The target was a bacterial SCP domain-containing protein: MLDLTNAARAQGRTCGATAYAAAPALTLNTQLGQAAQGHAADMAAQNYFSHTSKDGRTAGQRIAAAGYAYRTWGENIIAGQPTAQAAVDGWLKSEGHCKNIMNPNFRELGVGYAYKSGTEFGHYWVQNLGTR

The starting binder was an antibody Fv, numbered sequentially along each chain: VH: EVQLQESGPSLVKPSQTLSLTCSVTGDGIDDPWVSWIRKFPGNKLEYMGYILFNGIFHYHPSLKSRISITRDTSKNQYYLQLNSVTTEDTATYYCASENTMVWGAGTTVTVSS VL: DIVLTQSPATLSVTPGDSVSLSCRASQSVDDNLHWYQQKSHESPRLLIKYASYLASGIPSRFSGSGSGTDFTLSINSVETEDFGMYFCQQTKRSTRTFGGGTKLEIK

Predicted complex (target, then binder):
Amino acid sequence: MLDLTNAARAQGRTCGATAYAAAPALTLNTQLGQAAQGHAADMAAQNYFSHTSKDGRTAGQRIAAAGYAYRTWGENIIAGQPTAQAAVDGWLKSEGHCKNIMNPNFRELGVGYAYKSGTEFGHYWVQNLGTR
Amino acid sequence: EVQLQESGPSLVKPSQTLSLTCSVTGDGIDDPWVSWIRKFPGNKLEYMGYILFNGIFHYHPSLKSRISITRDTSKNQYYLQLNSVTTEDTATYYCASENTMVWGAGTTVTVSS
Amino acid sequence: DIVLTQSPATLSVTPGDSVSLSCRASQSVDDNLHWYQQKSHESPRLLIKYASYLASGIPSRFSGSGSGTDFTLSINSVETEDFGMYFCQQTKRSTRTFGGGTKLEIK
């Protein structure tokens, strides 16, 4: 996920009608990763797909609860994609998700993935982006 | 908040195709998961199916041969087609966001000759 | 399909009464059961999600309980704006289903 996300950021691209220049490479952050993995696992375990947890928490609240003192944050989620490549490709084809990936203000990345047979989509991916 | 608005004809003749549009705006349009639901005369609700922003979809088995749910990501629009309609397809049609559980205002469609 | 049976079909009350509405599923839906209110000429409004979580902006006099097959919506001290139709919905299966509704009306 990190390498795929950074490969996408390394070259200029257009998200919808908006042109983005190449953005600096992201580095992994453990706290963003804990928030992302926690949400992916929760969506799979409880069979739902939303930026908002069943208890009402937003992505920003989950990120803060993990201890990440964000100045800004972003979240991309996708379900049904069986590989990290398919997840990143799916986000890049979506204007809002593409803009999150190409945002030059983000410096750090957290990644989550879960699979559960019998859920709506099976595969659940979370990408948390942030800057402090 | 996400906002949904249905549009389309209010009258369709039997055997024709019913075509409706759902326009989605506001927060949460980044990961739309849109469904279609209809309410029959007599207050019975029927779930018709959904489409996720990445193209994954589901149709109610009883409608599978007649229904199509599609999207245009550049317009944030979601479409319902129901082929070969009869008077029994007369209903109020809603689109809804599955992940926020917000519904549109609904549009009433009458199938009549 | 998972059948949801709501009872009673109609509930006549005076403002200030406390009431409970029932939704029973033909098989377990875990906590994937949601409650909606629909007033005349309006779209459904989410009240309770995932059996027990109060939706944003919904007054605290509404509450939900249950899991598996038996679910209850409770309204503590009914207000005049609460009269209308109440539906349960399950989302355990991809083919979502709704209950037949309970009409809450003034006595």

The site spanned a target loop around Phe49 and Lys54, a strand from Ile77 to Ala79, a helix bearing His97, and a loop carrying Glu120 and Phe121. The heavy chain covered the hydrophobic residues, while the light chain met Lys54 and Glu120. All structures and binding effects here were a computer model's best guesses, not measurements. Each mutant was built on the best design so far, called the template.

The first mutant changed heavy-chain isoleucine 56 to tyrosine and light-chain serine 94 to phenylalanine. The isoleucine had rested on target Gly80 and Phe121, and the serine had hydrogen-bonded to Glu120. This variant was predicted to be a far weaker binder than the template. It could not be placed reliably on the target, so crowding by the rings is only a guess.

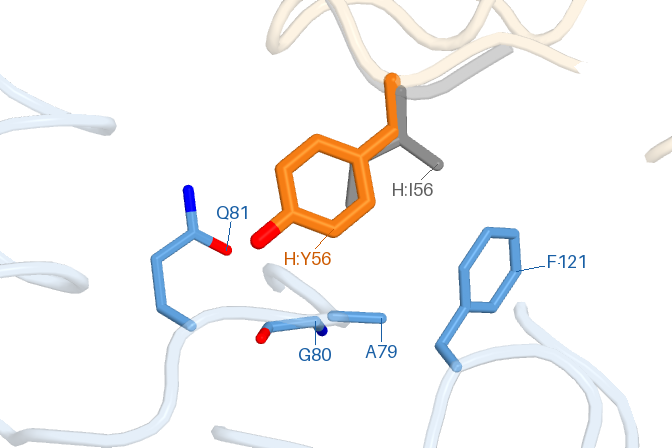
Heavy-chain isoleucine 56 to tyrosine near target Gly80 and Phe121, with the old side chain gray, the new one orange and target residues blue. In every panel, a dashed line is a polar contact in that particular model; the text follows the consensus of the predictions, so the two can differ.

Next came heavy-chain phenylalanine 53 to tyrosine and asparagine 54 to phenylalanine. Phe53 had lain against target Phe49, Ile78 and His97, while Asn54 had hydrogen-bonded to Gln81 and the Ala79 backbone. This mutant was predicted to outbind the template, and replaced it. Tyr53 hydrogen-bonded to target His97 and the Ile77 backbone, Phe54 covered Phe49, Ile78 and Ala79, and heavy-chain Asp31 gained a bond to His97. The rings apparently divided the work, one reaching polar partners and the other burying hydrophobic surface.

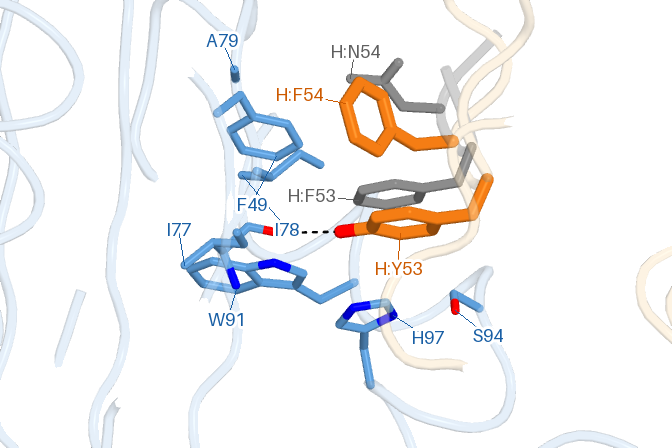
Heavy-chain phenylalanine 53 to tyrosine and asparagine 54 to phenylalanine, with target Phe49, Ile77, Ile78 and His97.

Heavy-chain aspartate 31 to phenylalanine was paired with isoleucine 56 to histidine. Asp31 had hydrogen-bonded to target His51 and His97, and Ile56 had touched Phe121. With these edits, predicted binding was far weaker than the template's. Phe31 met target Ile77, Trp91, Ser94 and His97, His56 touched Gly80 instead of Phe121, and heavy-chain Tyr53 lost its Ile77 bond. The new packing probably could not repay the lost polar contacts.

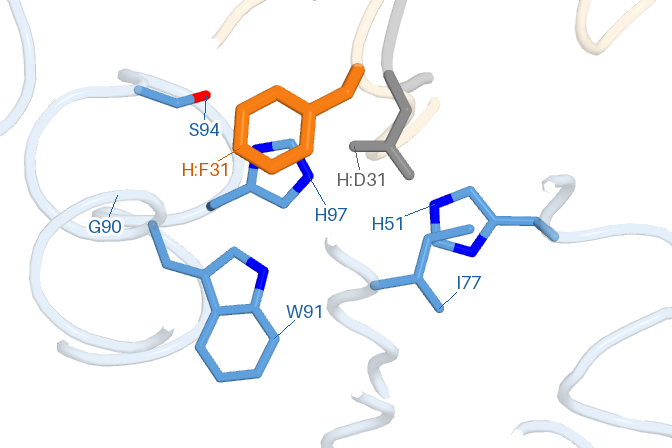
Heavy-chain aspartate 31 to phenylalanine, with target His51, Ile77, Trp91 and His97.

Another mutant took heavy-chain tyrosine 53 to alanine and phenylalanine 54 to methionine, changing the residues that met the target's Ile77 to Ala79 strand and His97. It was a far weaker binder than the template in the model. Ala53 made no lasting contact, Met54 kept only Ile78, and heavy-chain Asp31 lost its histidine bonds. This surface seemed to need broad side chains.

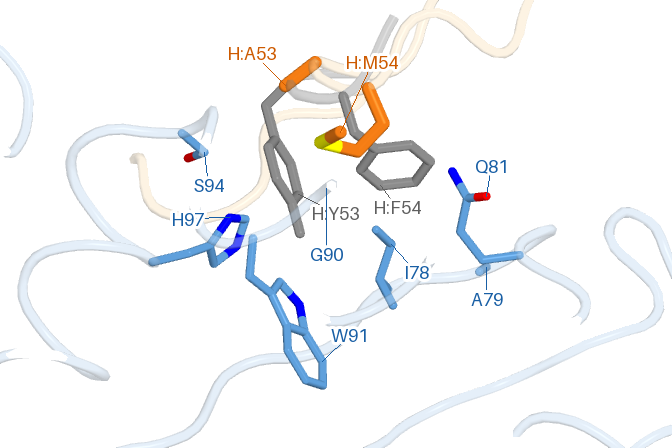
Heavy-chain tyrosine 53 to alanine and phenylalanine 54 to methionine, with target Ile78, Ala79 and His97.

Heavy-chain tryptophan 33 to isoleucine came with phenylalanine 54 to asparagine. Trp33 had touched target Phe49, Glu120 and Phe121, and Phe54 had covered Phe49, Ile78 and Ala79. The mutant was predicted to underperform the template by a wide margin. Ile33 no longer reached Glu120, and Asn54 regained its Ala79 backbone bond but left Phe49. Both edits likely reduced hydrophobic burial.

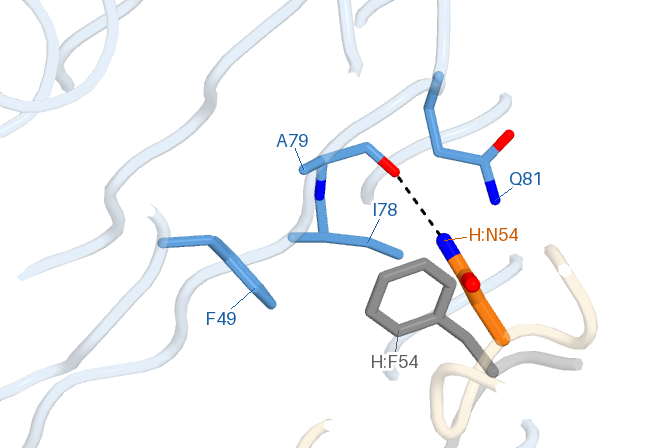
Heavy-chain phenylalanine 54 to asparagine, with target Phe49, Ile78 and Ala79.

Heavy-chain tyrosine 53 to phenylalanine was then combined with methionine 101 to leucine. Tyr53 had bonded to target Ile77 and His97, while Met101 had no stable contact. With both in place, computed binding was weaker than the template's. Leu101 also stayed off the target, and Phe53 packed against Ile78, Ser94 and His97 without hydrogen bonding. The missing hydroxyl was the likelier cause, although Leu101 could have acted indirectly.

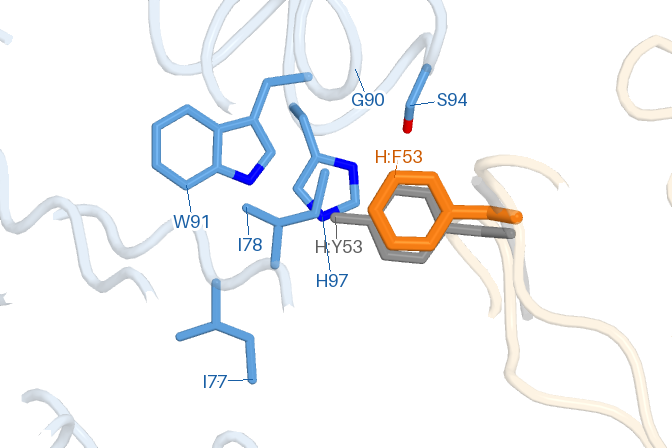
Heavy-chain tyrosine 53 to phenylalanine, with target Ile77, Ile78, Ser94 and His97.

Light-chain aspartate 31 to asparagine and lysine 92 to glutamine followed. Asp31 had formed a salt bridge with target Lys54, and Lys92 had a backbone hydrogen bond to Asn47. This variant was a stronger predicted binder and became the template. Asn31 hydrogen-bonded to Lys54, Gln92 added a bond to Asn47, and light-chain Asn32 reached the Asn47 backbone. Amides both donate and accept hydrogen bonds, which may have suited this polar loop.

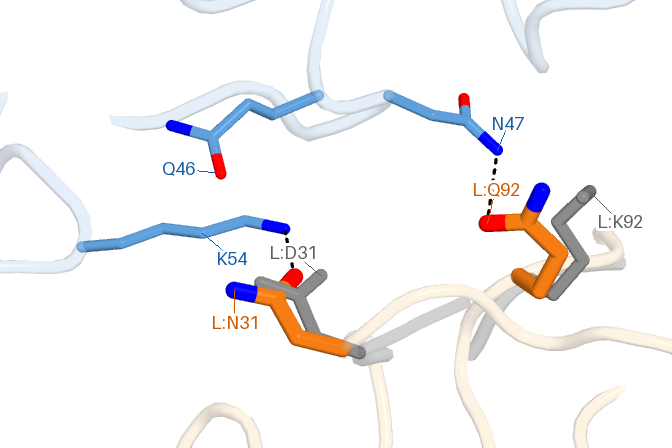
Light-chain aspartate 31 to asparagine and lysine 92 to glutamine, with target Gln46, Asn47 and Lys54.

The next mutant carried heavy-chain aspartate 31 to arginine and phenylalanine 54 to leucine. Asp31 had bonded to target His51 and His97, and Phe54 had leaned on Ile78. It was expected to underperform the template. Arg31 bonded to target Ser94 instead, while Leu54 touched Ile78, Gln81 and Gly90. A long, positive side chain was probably a poorer partner for the histidines than a short acid.

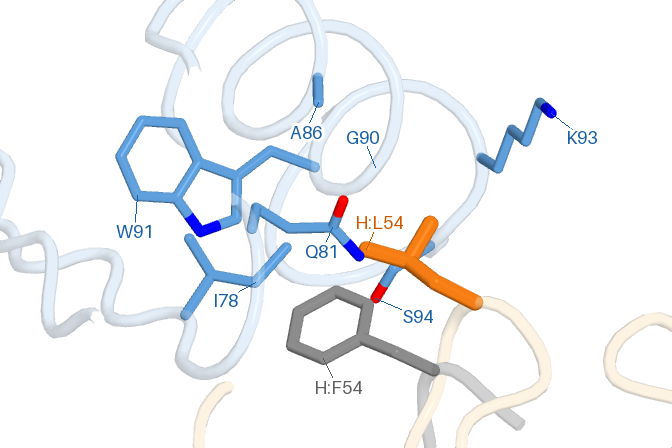
Heavy-chain phenylalanine 54 to leucine, with target Ile78, Gln81 and Gly90.

Heavy-chain isoleucine 29 to glutamate and glutamate 98 to glycine altered residues with no lasting target contact. With these edits, modelled binding was stronger, making this the new template. Glu29 hydrogen-bonded to target Thr52, and heavy-chain Asp30 bonded to Ser50 and the His51 backbone, although heavy-chain Tyr53 lost its His97 bond. The acidic loop seemed to settle against these polar groups. Gly98 made no contact, so any contribution was presumably indirect.

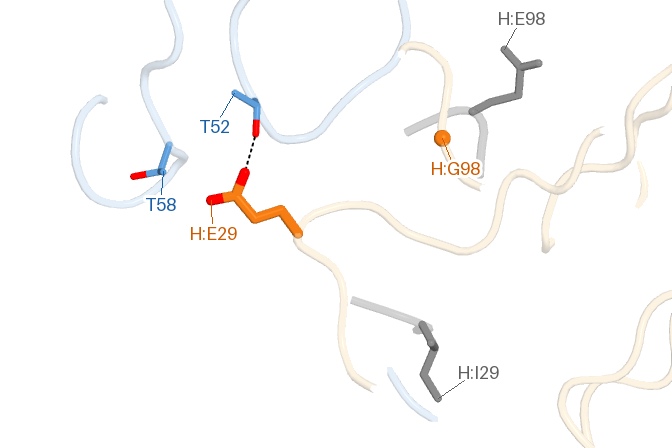
Heavy-chain isoleucine 29 to glutamate and glutamate 98 to glycine, with target Thr52 and Thr58 and the old binder overlaid on the new pose.

Heavy-chain tyrosine 53 to phenylalanine was next tried with phenylalanine 54 to alanine. Tyr53 had been bonding to target Trp91 and the Ile77 backbone, with Phe54 over Phe49, Ile78 and Ala79. The variant was a weaker predicted binder than the template. Phe53 packed without those bonds, Ala54 reached only Ile78, and heavy-chain Asp30 lost its His51 backbone bond. Both polar and hydrophobic losses probably counted.

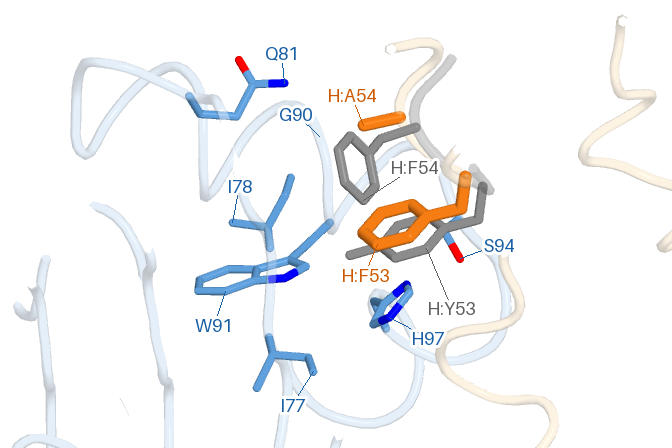
Heavy-chain tyrosine 53 to phenylalanine and phenylalanine 54 to alanine, with target Ile77, Ile78 and Trp91.

Heavy-chain phenylalanine 54 to lysine was joined by light-chain tyrosine 53 to histidine. The former ring had covered target Phe49, Ile78 and Ala79, the latter Lys54 and Asp55. This mutant fell far below the template in predicted binding. The pose shifted, the new lysine found no stable partner, and the histidine bonded to the target's Lys54 backbone. A charge was likely unwelcome on the hydrophobic patch.

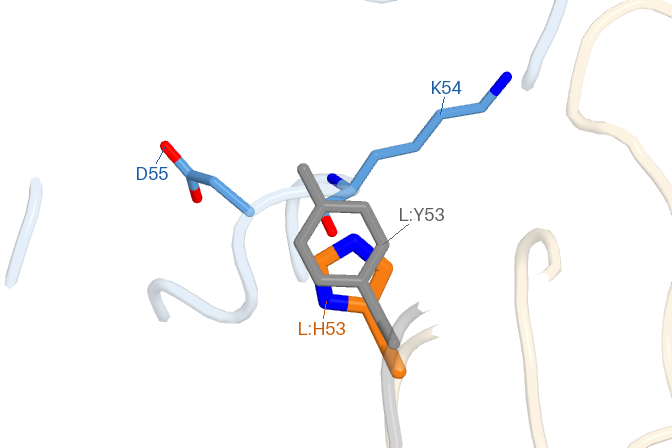
Light-chain tyrosine 53 to histidine, with target Lys54 and Asp55.

Another pairing was heavy-chain tyrosine 53 to phenylalanine with light-chain asparagine 32 to glutamine. Tyr53 had bonded to target Ile77 and Trp91, and Asn32 to Lys54 and the Gln46 and Asn47 backbones. With these in place, predicted binding was far weaker than the template's. Phe53 again only packed, Gln32 lost Lys54, and light-chain Gln92 let go of Asn47. The longer amide may have upset a closely spaced network.

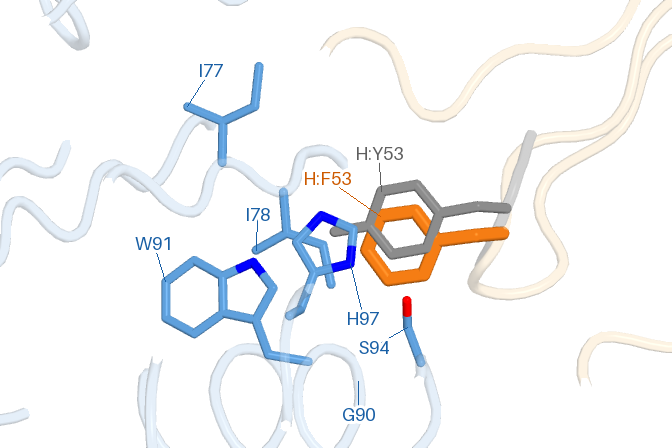
Heavy-chain tyrosine 53 to phenylalanine, with target Ile77, Trp91 and His97.

Heavy-chain tyrosine 53 to tryptophan and phenylalanine 54 to tyrosine changed the rings that met the target's strand, helix and Phe49. Predicted binding was about the same, and the template was kept. Trp53 made no hydrogen bonds but spread across target Ile78, Gly90, Trp91, Ser94 and His97. Tyr54 preserved the packing and bonded to the Ala79 backbone. These gains may have offset the lost hydroxyl at position 53.

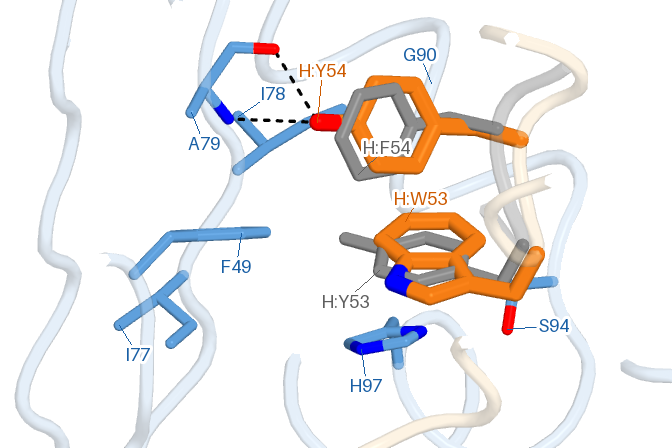
Heavy-chain tyrosine 53 to tryptophan and phenylalanine 54 to tyrosine, with target Phe49, Ile78, Ala79 and His97.

Heavy-chain tyrosine 53 to phenylalanine was also paired with light-chain tyrosine 50 to histidine. Tyr53 had bonded to target Ile77 and Trp91, and Tyr50 had lain against Lys54. The mutant was computed to underperform the template greatly. Phe53 lacked those bonds, and heavy-chain Asp30 lost Ser50 and His51. His50 still touched Lys54, so the contacts left its role unexplained.

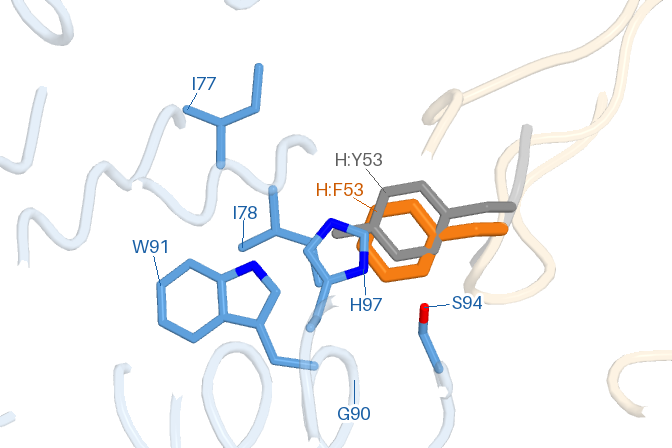
Heavy-chain tyrosine 53 to phenylalanine, with target Ile77, Trp91, Ser94 and His97.

Heavy-chain asparagine 99 to glutamate came with light-chain asparagine 32 to proline. Asn99 had grazed target Tyr48 and Phe49, while Asn32 had bonded to Gln46, Asn47 and Lys54. With these edits, modelled binding was far weaker than the template's. Glu99 touched Tyr48 and bonded to the Phe49 backbone but sat near Glu120, and Pro32 lost contact. Charge repulsion and the missing amide were both plausible causes.

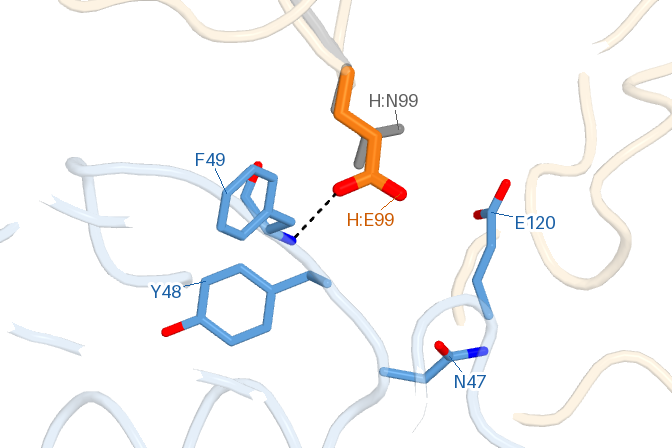
Heavy-chain asparagine 99 to glutamate, with target Tyr48, Phe49 and Glu120.

The best design carried heavy-chain Glu29, Tyr53, Phe54 and Gly98 with light-chain Asn31 and Gln92. It had a confidently modelled interface and was predicted to bind far better than the starting antibody: VH: EVQLQESGPSLVKPSQTLSLTCSVTGDGEDDPWVSWIRKFPGNKLEYMGYILYFGIFHYHPSLKSRISITRDTSKNQYYLQLNSVTTEDTATYYCASGNTMVWGAGTTVTVSS VL: DIVLTQSPATLSVTPGDSVSLSCRASQSVDNNLHWYQQKSHESPRLLIKYASYLASGIPSRFSGSGSGTDFTLSINSVETEDFGMYFCQQTQRSTRTFGGGTKLEIK

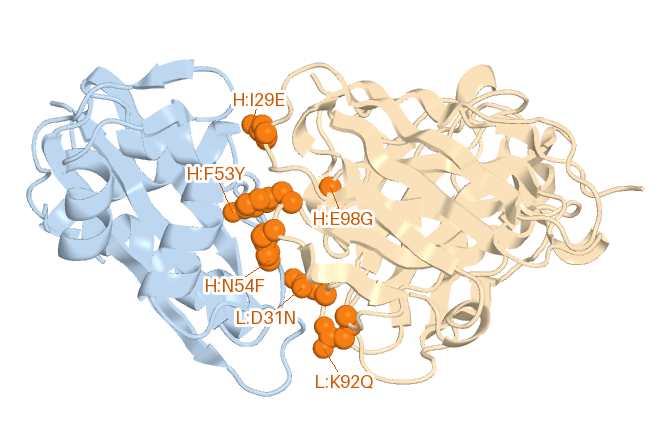
The final complex, with the target pale blue, the binder pale orange and side chains differing from the start as orange spheres.

Although paired edits left individual credit uncertain, the predictions favored large aromatics over the target's hydrophobic surface. Heavy-chain Trp33 covered Phe49 and Phe121, and Phe54 covered Phe49, Ile78 and Ala79. Heavy-chain Tyr53 added hydrogen bonds to Ile77 and Trp91, though tryptophan there with tyrosine at 54 did about as well.

Around that core, the predictions favored acids at heavy-chain 29 to 31, facing target Ser50 to Thr52 and His97, and amides at light-chain 31, 32 and 92, facing Gln46, Asn47 and Lys54. Light-chain Tyr50 and Tyr53 stayed against Lys54, while heavy-chain Tyr50 and light-chain Ser94 and Arg96 held Glu120. The predictions argued against phenylalanine or alanine at heavy-chain 53, non-aromatic residues at heavy-chain 54, replacing heavy-chain Asp31 or Ile56 or light-chain Asn32, and bringing an acid close to target Glu120.